# Substitutions in a nanobody against a possible TonB protein

The target is the C-terminal region of a possible energy transducer TonB from an unclassified Marinobacter: MRHLSAYRDYPRRARRLGLQGTPVVMFEFDRAGQLLSYRLLEGSPHRILDDAALNMLKQASPFPPVPDDMTSETFRFQLPVAFQLR

The starting nanobody, numbered sequentially along its chain: QVQLAESGGGLVQPGGSLRLSCSASGGYFLIFYMGWYRQAPGKQRELVASIFSGGGGDTNYADSVKGRFTISRDNVEKRVYLEMNNLKPEDTAVYYCNAIGLFGQYWGQGTQVTVSS

This is the structural model for those sequences.
């Protein structure tokens, strides 16, 4: 599943400075995977990580379509985006 | 790289119980849908149960397993479970974990469940 690493980039400056955090984004998408809305629900200590999380979300859209066994028209999701150095 | 690993399959007598587990590991995967599918010899793969991890946590079950199987998800450990009770010979199949996330769809390698007297 190589596509996941292509979308989540640890910003190089943040990595060099040792910045870590877990912004939480909230977003909504439709059955076709089209992003309808998004926002930062909870920020990290660092704006650069918050922006990276939001950018990842925009770049991942459109998402894979939702299977028809799920009948809702829209789907809402909270996503913690971890930036950690190990 | 996302990898799904199923466990919990095996040989059980009719009326018995098994609990399947599917763990997700690897890079940065963000899953909003997980499901269990099964495929018996000579048959097409069919949905058994599914769960959406957003808002309301919607679940869905094939009619043939309603009341006997329960799907659940542990978001902390990134696992999905299928509790299978009152197993019947017709439940014999390879069971596959399926996950759909922001960046793609993933399948496990499968775990064999055999219900035989």
């Amino acid at each position: 599943m190589r596509h996941l690493s292509a979308y989540r980039d640890y910003p190089r400056r943040a990595r060099r400075l040792g910045l870590q955090g877990t912004p939480v984004v909230m977003f909504e998408f439709d059955r076709a995977g089209q992003l309808l809305s998004y926002r930062l629900l909870e920020g990290s200590p660092h704006r650069i990580l918050d922006d990276a999380a939001l950018n990842m979300l925009k770049q991942a859209s459109p998402f894979p379509p939702v299977p028809d066994d799920m009948t809702s028209e829209t789907f809402r999701f909270q996503l913690p985006v971890a930036f950690q150095l190990r | 790289q996302v990898q799904l690993a199923e466990s919990g399959g095996g040989l059980v007598q009719p009326g018995g119980s098994l609990r399947l587990s599917c763990s997700a590991s690897g890079g940065y995967f963000l899953i909003f849908y997980m499901g269990w599918y099964r495929q018996a010899p000579g048959k097409q793969r069919e949905l058994v149960a599914s769960i959406f991890s957003g808002g309301g946590g919607d679940t869905n079950y094939a009619d043939s397993v309603k009341g006997r199987f329960t799907i659940s998800r542990d978001n902390v450990e990134k696992r999905v479970y299928l509790e299978m009770n009152n197993l019947k010979p017709e439940d014999t199949a390879v069971y596959y974990c399926n996950a759909i996330g922001l960046f793609g769809q993933y399948w496990g390698q499968g775990t064999q469940v055999t219900v035989s007297s």

All structures and outcomes here are unverified predictions, computed rather than measured.

## Round 1: L30->S, F32->M, Y33->L, G101->D

When these substitutions are introduced, the predicted complex is far weaker. In the baseline's CDR1, L30 rests on target L79, F32 on target F29, and Y33 on target P67, D69 and M70, hydrogen-bonding to D69. CDR3's G101 only grazes target P64. The variant cannot be placed reliably. Losing both aromatic rings may be costly, but no substitution is isolated, and the starting design remains the baseline.

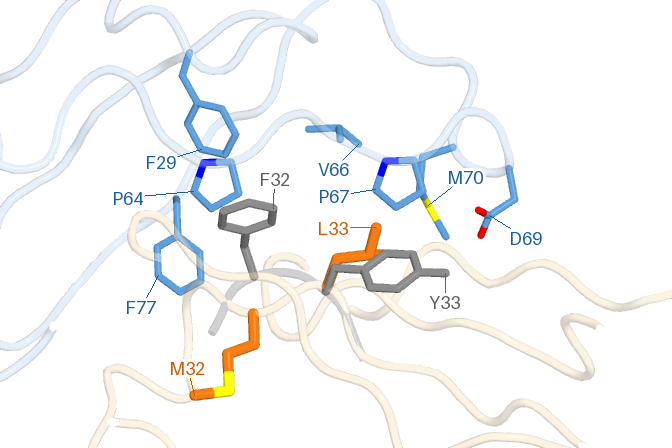
Y33->L and F32->M overlaid on the baseline pose near target F29, P67, D69 and M70, with old side chains gray, new ones orange and target residues blue. Throughout, dashed lines are the polar contacts of just the one model drawn; only those that persist from model to model count as bonds in the text.

## Round 2: F52->L, G54->S, L102->F, F103->S

In this variant, the modelled bond with the target is weaker than in the baseline. The pose shifts. In CDR2, L52 keeps target M70 and F75 but loses target F29, while S54 settles against target F77. In CDR3, F102 adds target L4 and F29 to F27 and F63. S103 trades target L4, Y7 and A60 for H3 and a backbone hydrogen bond. The lost hydrophobic packing may outweigh the gains.

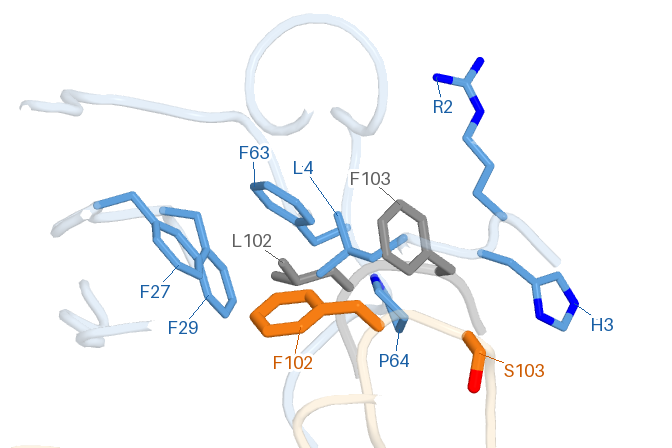
L102->F and F103->S near target H3, L4, F27 and F63.

## Round 3: D58->K

What D58->K produces is weaker predicted binding. The CDR2 aspartate brushes target M70 and S72, and the lysine merely brushes T71. Such faint contacts do not explain the result.

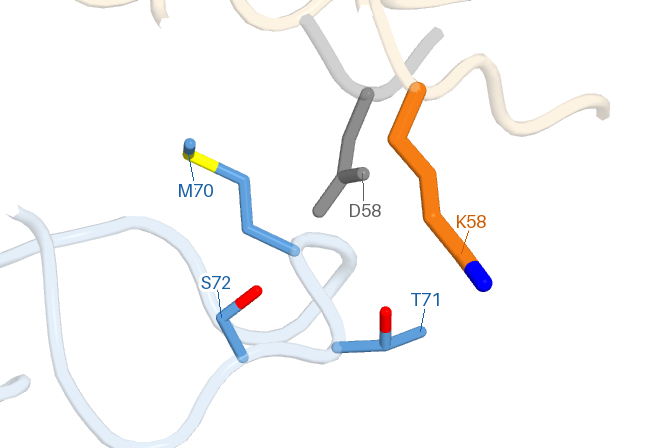
D58->K beside target M70, T71 and S72.

## Round 4: F32->E, S53->L, G54->T, Y106->K

With these substitutions, predicted binding comes out far weaker, and the pose is uncertain. Binder S53 and G54 lie loosely near target F77, and Y106 has no steady partner. F32->E is a plausible suspect because it puts a charge where a ring packs against target F29.

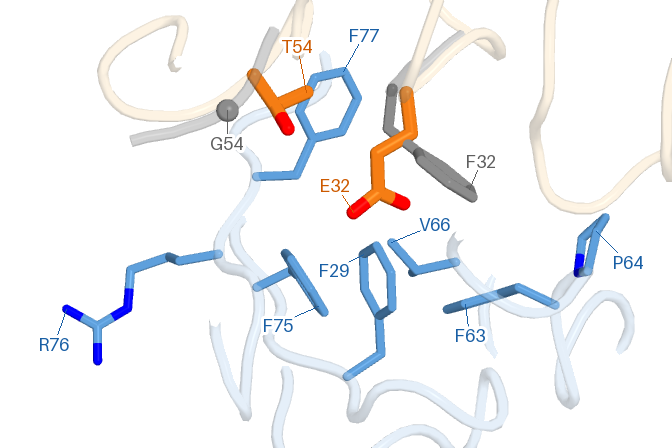
F32->E and G54->T overlaid on the baseline pose near target F29, R76 and F77.

## Round 5: S53->N, G101->L, G104->V, Y106->S

Relative to the baseline, this set makes the predicted interaction far weaker. No dependable pose emerges, although none of the replaced residues is a firm contact. Both CDR3 glycines skim target P64, so bulkier residues might crowd it or restrict the loop's shape.

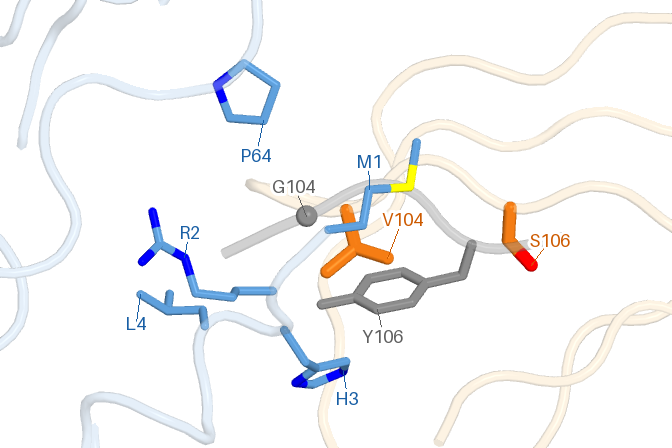
G104->V and Y106->S near target H3, L4 and P64.

## Round 6: I31->G, I51->W

When this pair is introduced, the modelled complex is far weaker and has no reliable arrangement. Binder I31 only grazes target F77, and I51 only grazes M70. Direct contacts explain little; such large changes in size may instead disturb the nanobody's own loops.

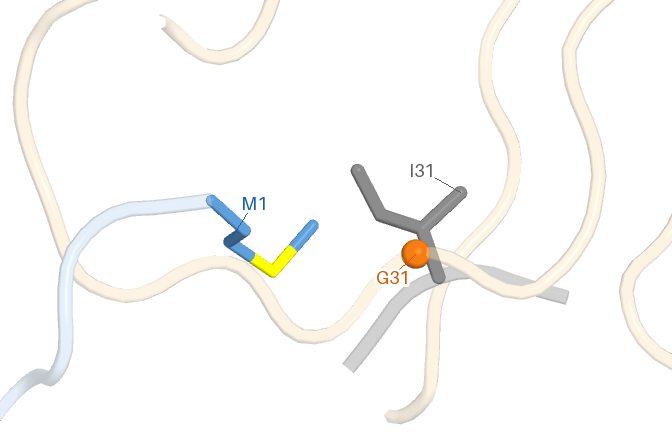
I31->G with target M1.

## Round 7: F29->M, D58->K, G101->A, F103->L

In this variant, the predicted bond with the target is stronger than in the baseline. Binder F29 only skims target L4, whereas the flexible M29 packs against L4, M56 and L79. K58 hydrogen-bonds to target T71, and A101 still just grazes P64. L103 keeps target Y7 and A60 but releases L4, while binder L30 gains target F77.

All four substitutions enter the new baseline. D58->K is unfavorable alone in round 3, so it either depends on its companions or is carried by them.

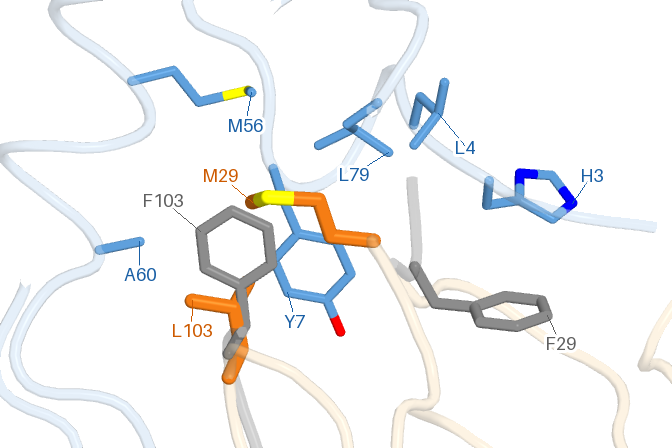
F29->M and F103->L near target L4, Y7, M56, A60 and L79.

## Round 8: M29->F, K58->I

What this pair produces is weaker computed binding. Binder F29 keeps target M56 and L79 but loses L4. I58 cannot hydrogen-bond through its side chain to target T71 and only brushes M70. Either loss could matter in this pose.

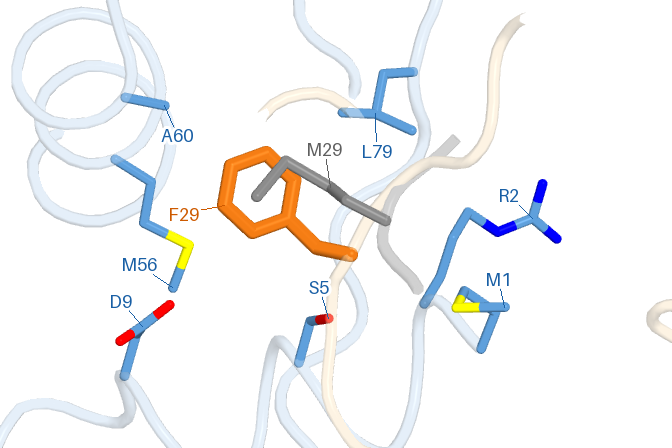
M29->F near target M56, A60 and L79.

## Round 9: S50->A, I100->E

With these two substitutions, predicted binding comes out far weaker, with no trustworthy pose. Alanine removes the hydroxyl that CDR2's S50 offers target D69. Glutamate puts a charge where CDR3's I100 packs against target P64 and P67, whose rings probably prefer a nonpolar neighbor.

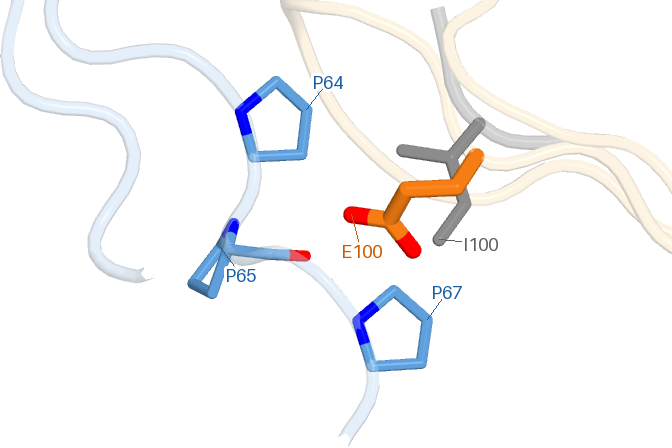
I100->E overlaid on the baseline pose near target P64, P65 and P67.

## Round 10: L30->A, L102->G, L103->F, Y106->E

Relative to the baseline, these substitutions make the modelled interaction far weaker and leave the pose unresolved. In the baseline, L30 lies on target F77, L102 on F27 and F63, and L103 on Y7 and A60; Y106 has no steady contact. Removing the side chain at 102 plausibly leaves an aromatic patch uncovered, though its share of the loss is unknown.

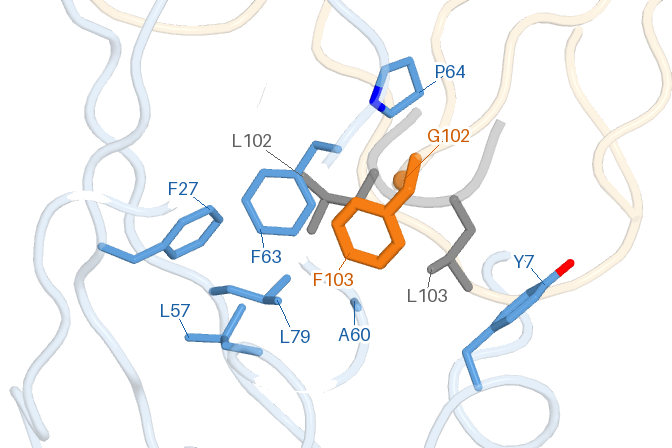
L103->F and L102->G overlaid on the baseline pose near target Y7, F27, A60 and F63.

## Round 11: S50->R

When S50->R is introduced, the predicted complex is tighter. Serine offers target D69 a hydrogen bond, whereas arginine forms a salt bridge with it and packs along P67, D69 and M70. A long side chain with a positive tip seems well suited to this partly nonpolar, acidic loop.

The pose also shifts. Binder F32 gains target F27 and F63, and L30 gains L79. Binder M29 leaves target L4 and M56, and Y33 loses its hydrogen bond to D69. R50 joins the baseline.

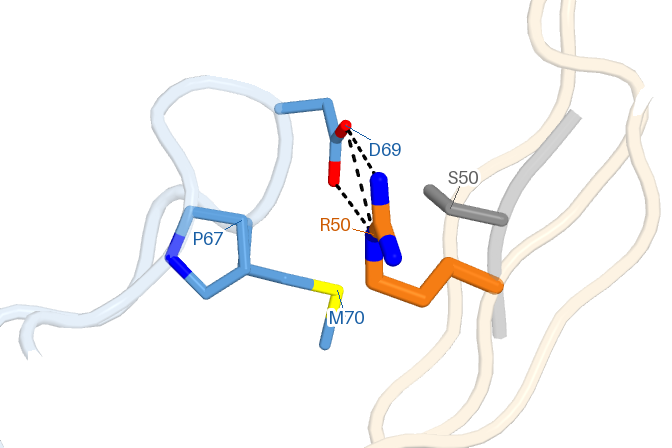
S50->R beside target P67, D69 and M70.

## Round 12: L30->S, Y33->F

In this variant, the modelled bond with the target is stronger than in the baseline. F33 keeps the tyrosine's packing on target V66, P67 and M70 and adds F75. With the hydrogen bond to D69 already gone, the hydroxyl is probably dispensable. S30 gives up leucine's packing on target F77 and L79, retaining only light contact.

As the pose moves, binder M29 gains target P80 and I100 gains P67. Binder F32 loses target P64, and F52 loses target F29 and R76. Both substitutions are carried forward, with the credit undivided.

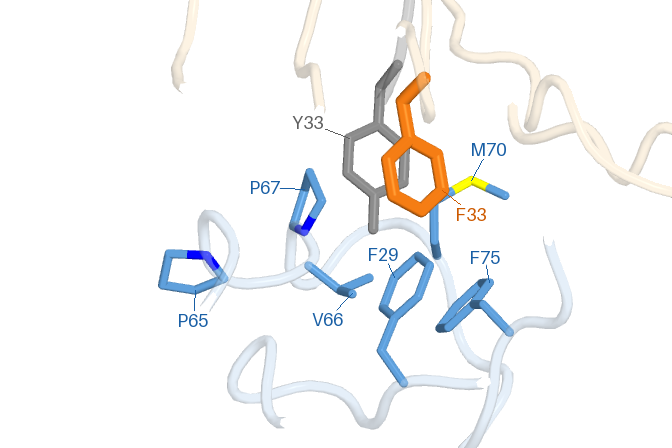
Y33->F near target V66, P67, M70 and F75.

## Round 13: F52->N, L102->Y

What these substitutions produce is far weaker predicted binding, without a settled pose. Small, polar asparagine is unlikely to replace binder F52's packing on target F75 and F77. Tyrosine may also be too bulky where L102 meets target A60 and F63.

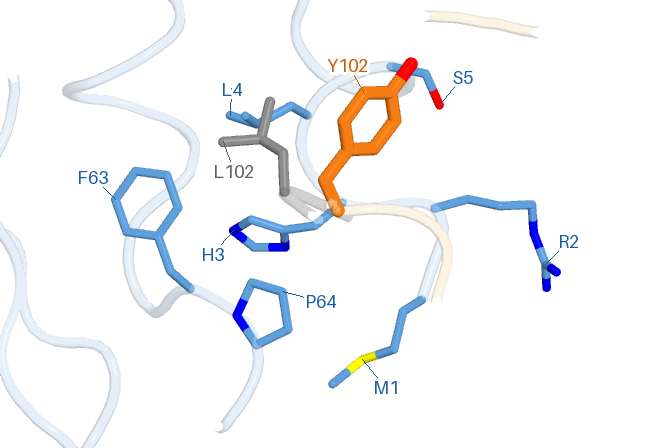
L102->Y near target L4, F63 and P64.

## Round 14: M29->F, R50->S, K58->I, Q105->E

With this set, predicted binding comes out far weaker, and the binder cannot be placed with confidence. The substitutions remove R50's salt bridge to target D69 and the lysine that now hydrogen-bonds to target S72. Binder M29 rests on target P80, and Q105 has no steady partner. Losing positive charge near D69 is a likely contributor.

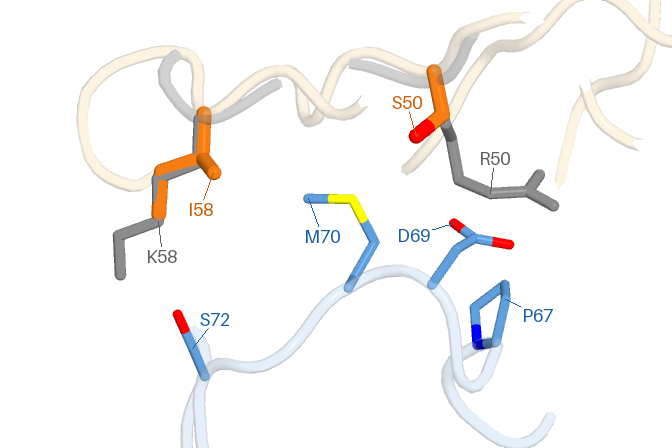
R50->S and K58->I overlaid on the baseline pose near target D69, M70 and S72.

## Round 15: R50->S

Relative to the baseline, R50->S makes the predicted interaction far weaker, again with an uncertain pose. This isolates position 50: serine cannot supply arginine's salt bridge to target D69 or its reach along P67 and M70. Earlier baselines manage with serine, so the design seems to have come to depend on arginine.

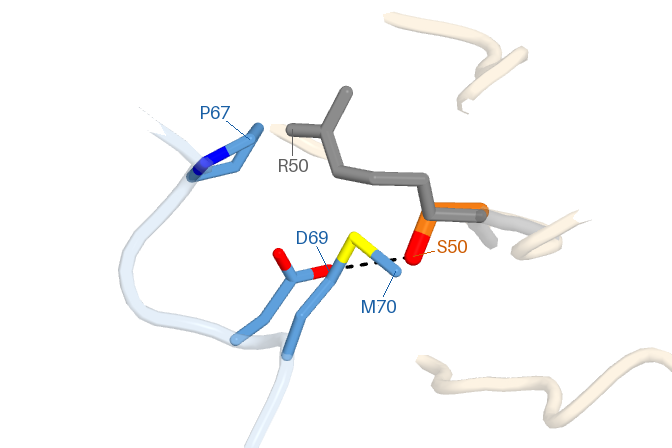
R50->S beside target P67, D69 and M70.

## Round 16: G55->L, I100->T, L102->F, Y106->W

When these four are introduced, the modelled complex is far weaker. Yet contacts spread: CDR2's L55 packs on target M26 and R76, with a backbone hydrogen bond to R76, which F52 also reaches. F102 adds target H3, L4 and Y7, and W106 settles on M1.

However, T100 loses isoleucine's packing on target P64 and P67, and binder M29 leaves target P80. The added contacts apparently do not compensate, perhaps because packing on the prolines matters more.

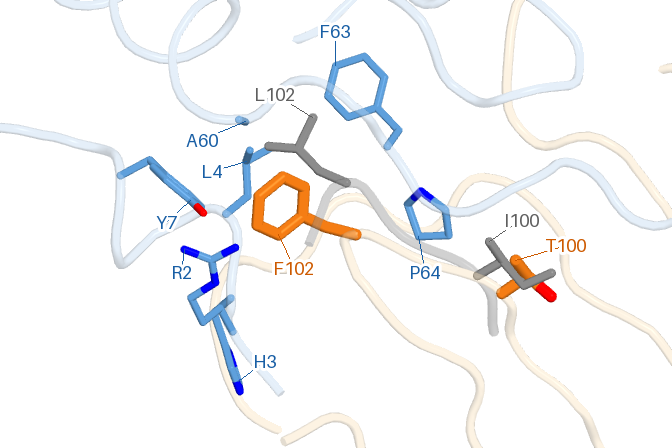
L102->F and I100->T near target L4, Y7, F63 and P64.

## Round 17: I31->P, F52->V, G54->L, L102->K

In this variant, the predicted bond with the target is far weaker than in the baseline, and no reliable pose is found. Valine removes the ring that meets target F75 and F77, and lysine brings charge to the nonpolar site at target A60 and F63. Binder I31 and G54 make only glancing contacts, but replacing them could reshape their loops.

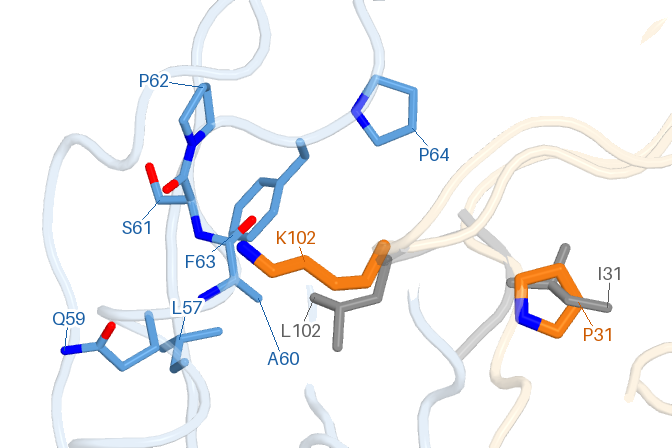
L102->K and I31->P overlaid on the baseline pose near target A60, F63 and P64.

## Round 18: S30->L, R50->S, K58->D, L103->F

What these reversions produce is far weaker computed binding. Binder L30 regains target F77 and L79, while F103 exchanges target H3 and Y7 for L4 and M56. D58 only brushes target S72, and M29 loses target P80. S50 hydrogen-bonds to target D69 but lacks the salt bridge and packing, which, given round 15, could account for much of the decline.

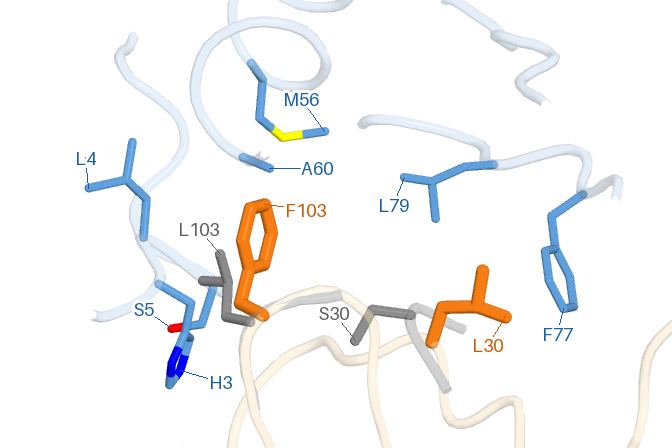
L103->F and S30->L near target L4, M56, F77 and L79.

## Round 19: M29->F, K58->D, A101->G, L103->F

With these reversions, predicted binding comes out about equal to the baseline. Binder F29 still packs on target P80, D58 hydrogen-bonds to target S72, and G101 grazes P64. F103 loses leucine's packing on target H3, Y7 and A60, only skimming M56 and A60. Round 7's substitutions thus seem collectively dispensable once S30, F33 and R50 are present. The baseline is kept.

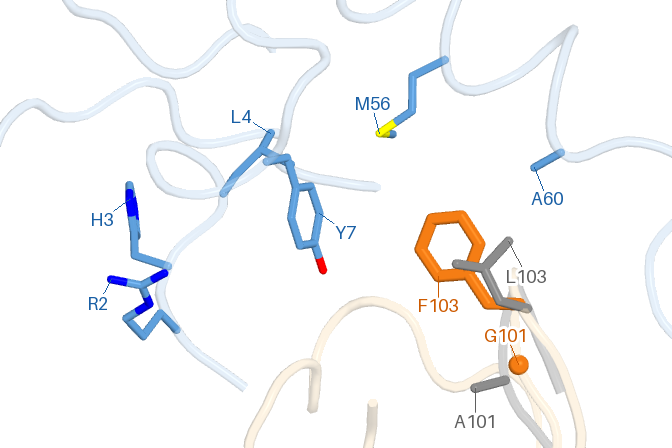
L103->F and A101->G near target H3, Y7, M56 and A60.

## What the target wants from a binder

The best design is the round 12 variant, with a confidently modelled interface and far stronger predicted binding than the start. It carries F29->M, L30->S, Y33->F, S50->R, D58->K, G101->A and F103->L.

Its sequence: QVQLAESGGGLVQPGGSLRLSCSASGGYMSIFFMGWYRQAPGKQRELVARIFSGGGGKTNYADSVKGRFTISRDNVEKRVYLEMNNLKPEDTAVYYCNAIALLGQYWGQGTQVTVSS

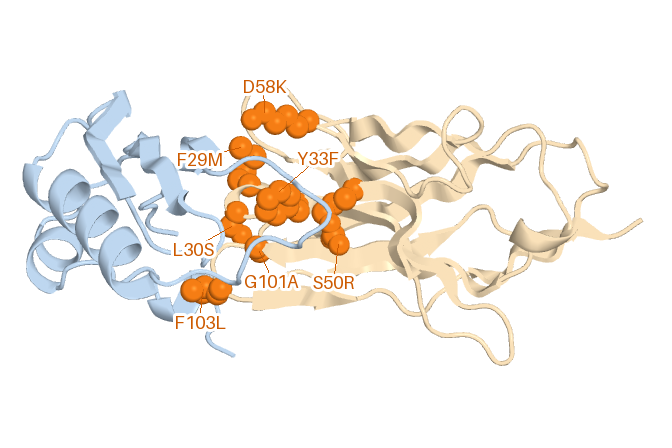
The whole final complex, with the target pale blue, the binder pale orange and side chains that differ from the start as orange spheres.

Most clearly, the predictions favor arginine at binder position 50, forming a salt bridge with target D69 and lying along P67 and M70. Framework residues L47 and N60 also pack against target D69, with N60 hydrogen-bonding to its backbone.

Nearby, they favor aromatic rings: binder F32 against target F27, F29, F63 and F77; binder F33 against target V66, P67, M70 and F75; and binder F52 against target F75 and F77. In CDR3, they favor medium-sized hydrophobic side chains, with I100 on target P64 and P67 and L102 on target A60 and F63. These preferences are less certain because they rest on rounds with several substitutions.

Binder positions 29, 58, 101 and 103 look more tolerant, at least when reverted together, and position 30 does not appear to need a large side chain. The predictions argue against returning to serine at 50, removing the rings at 32, 33 or 52, placing polar or charged residues at 100 or 102, and adding bulk to the loops simply to make more contacts.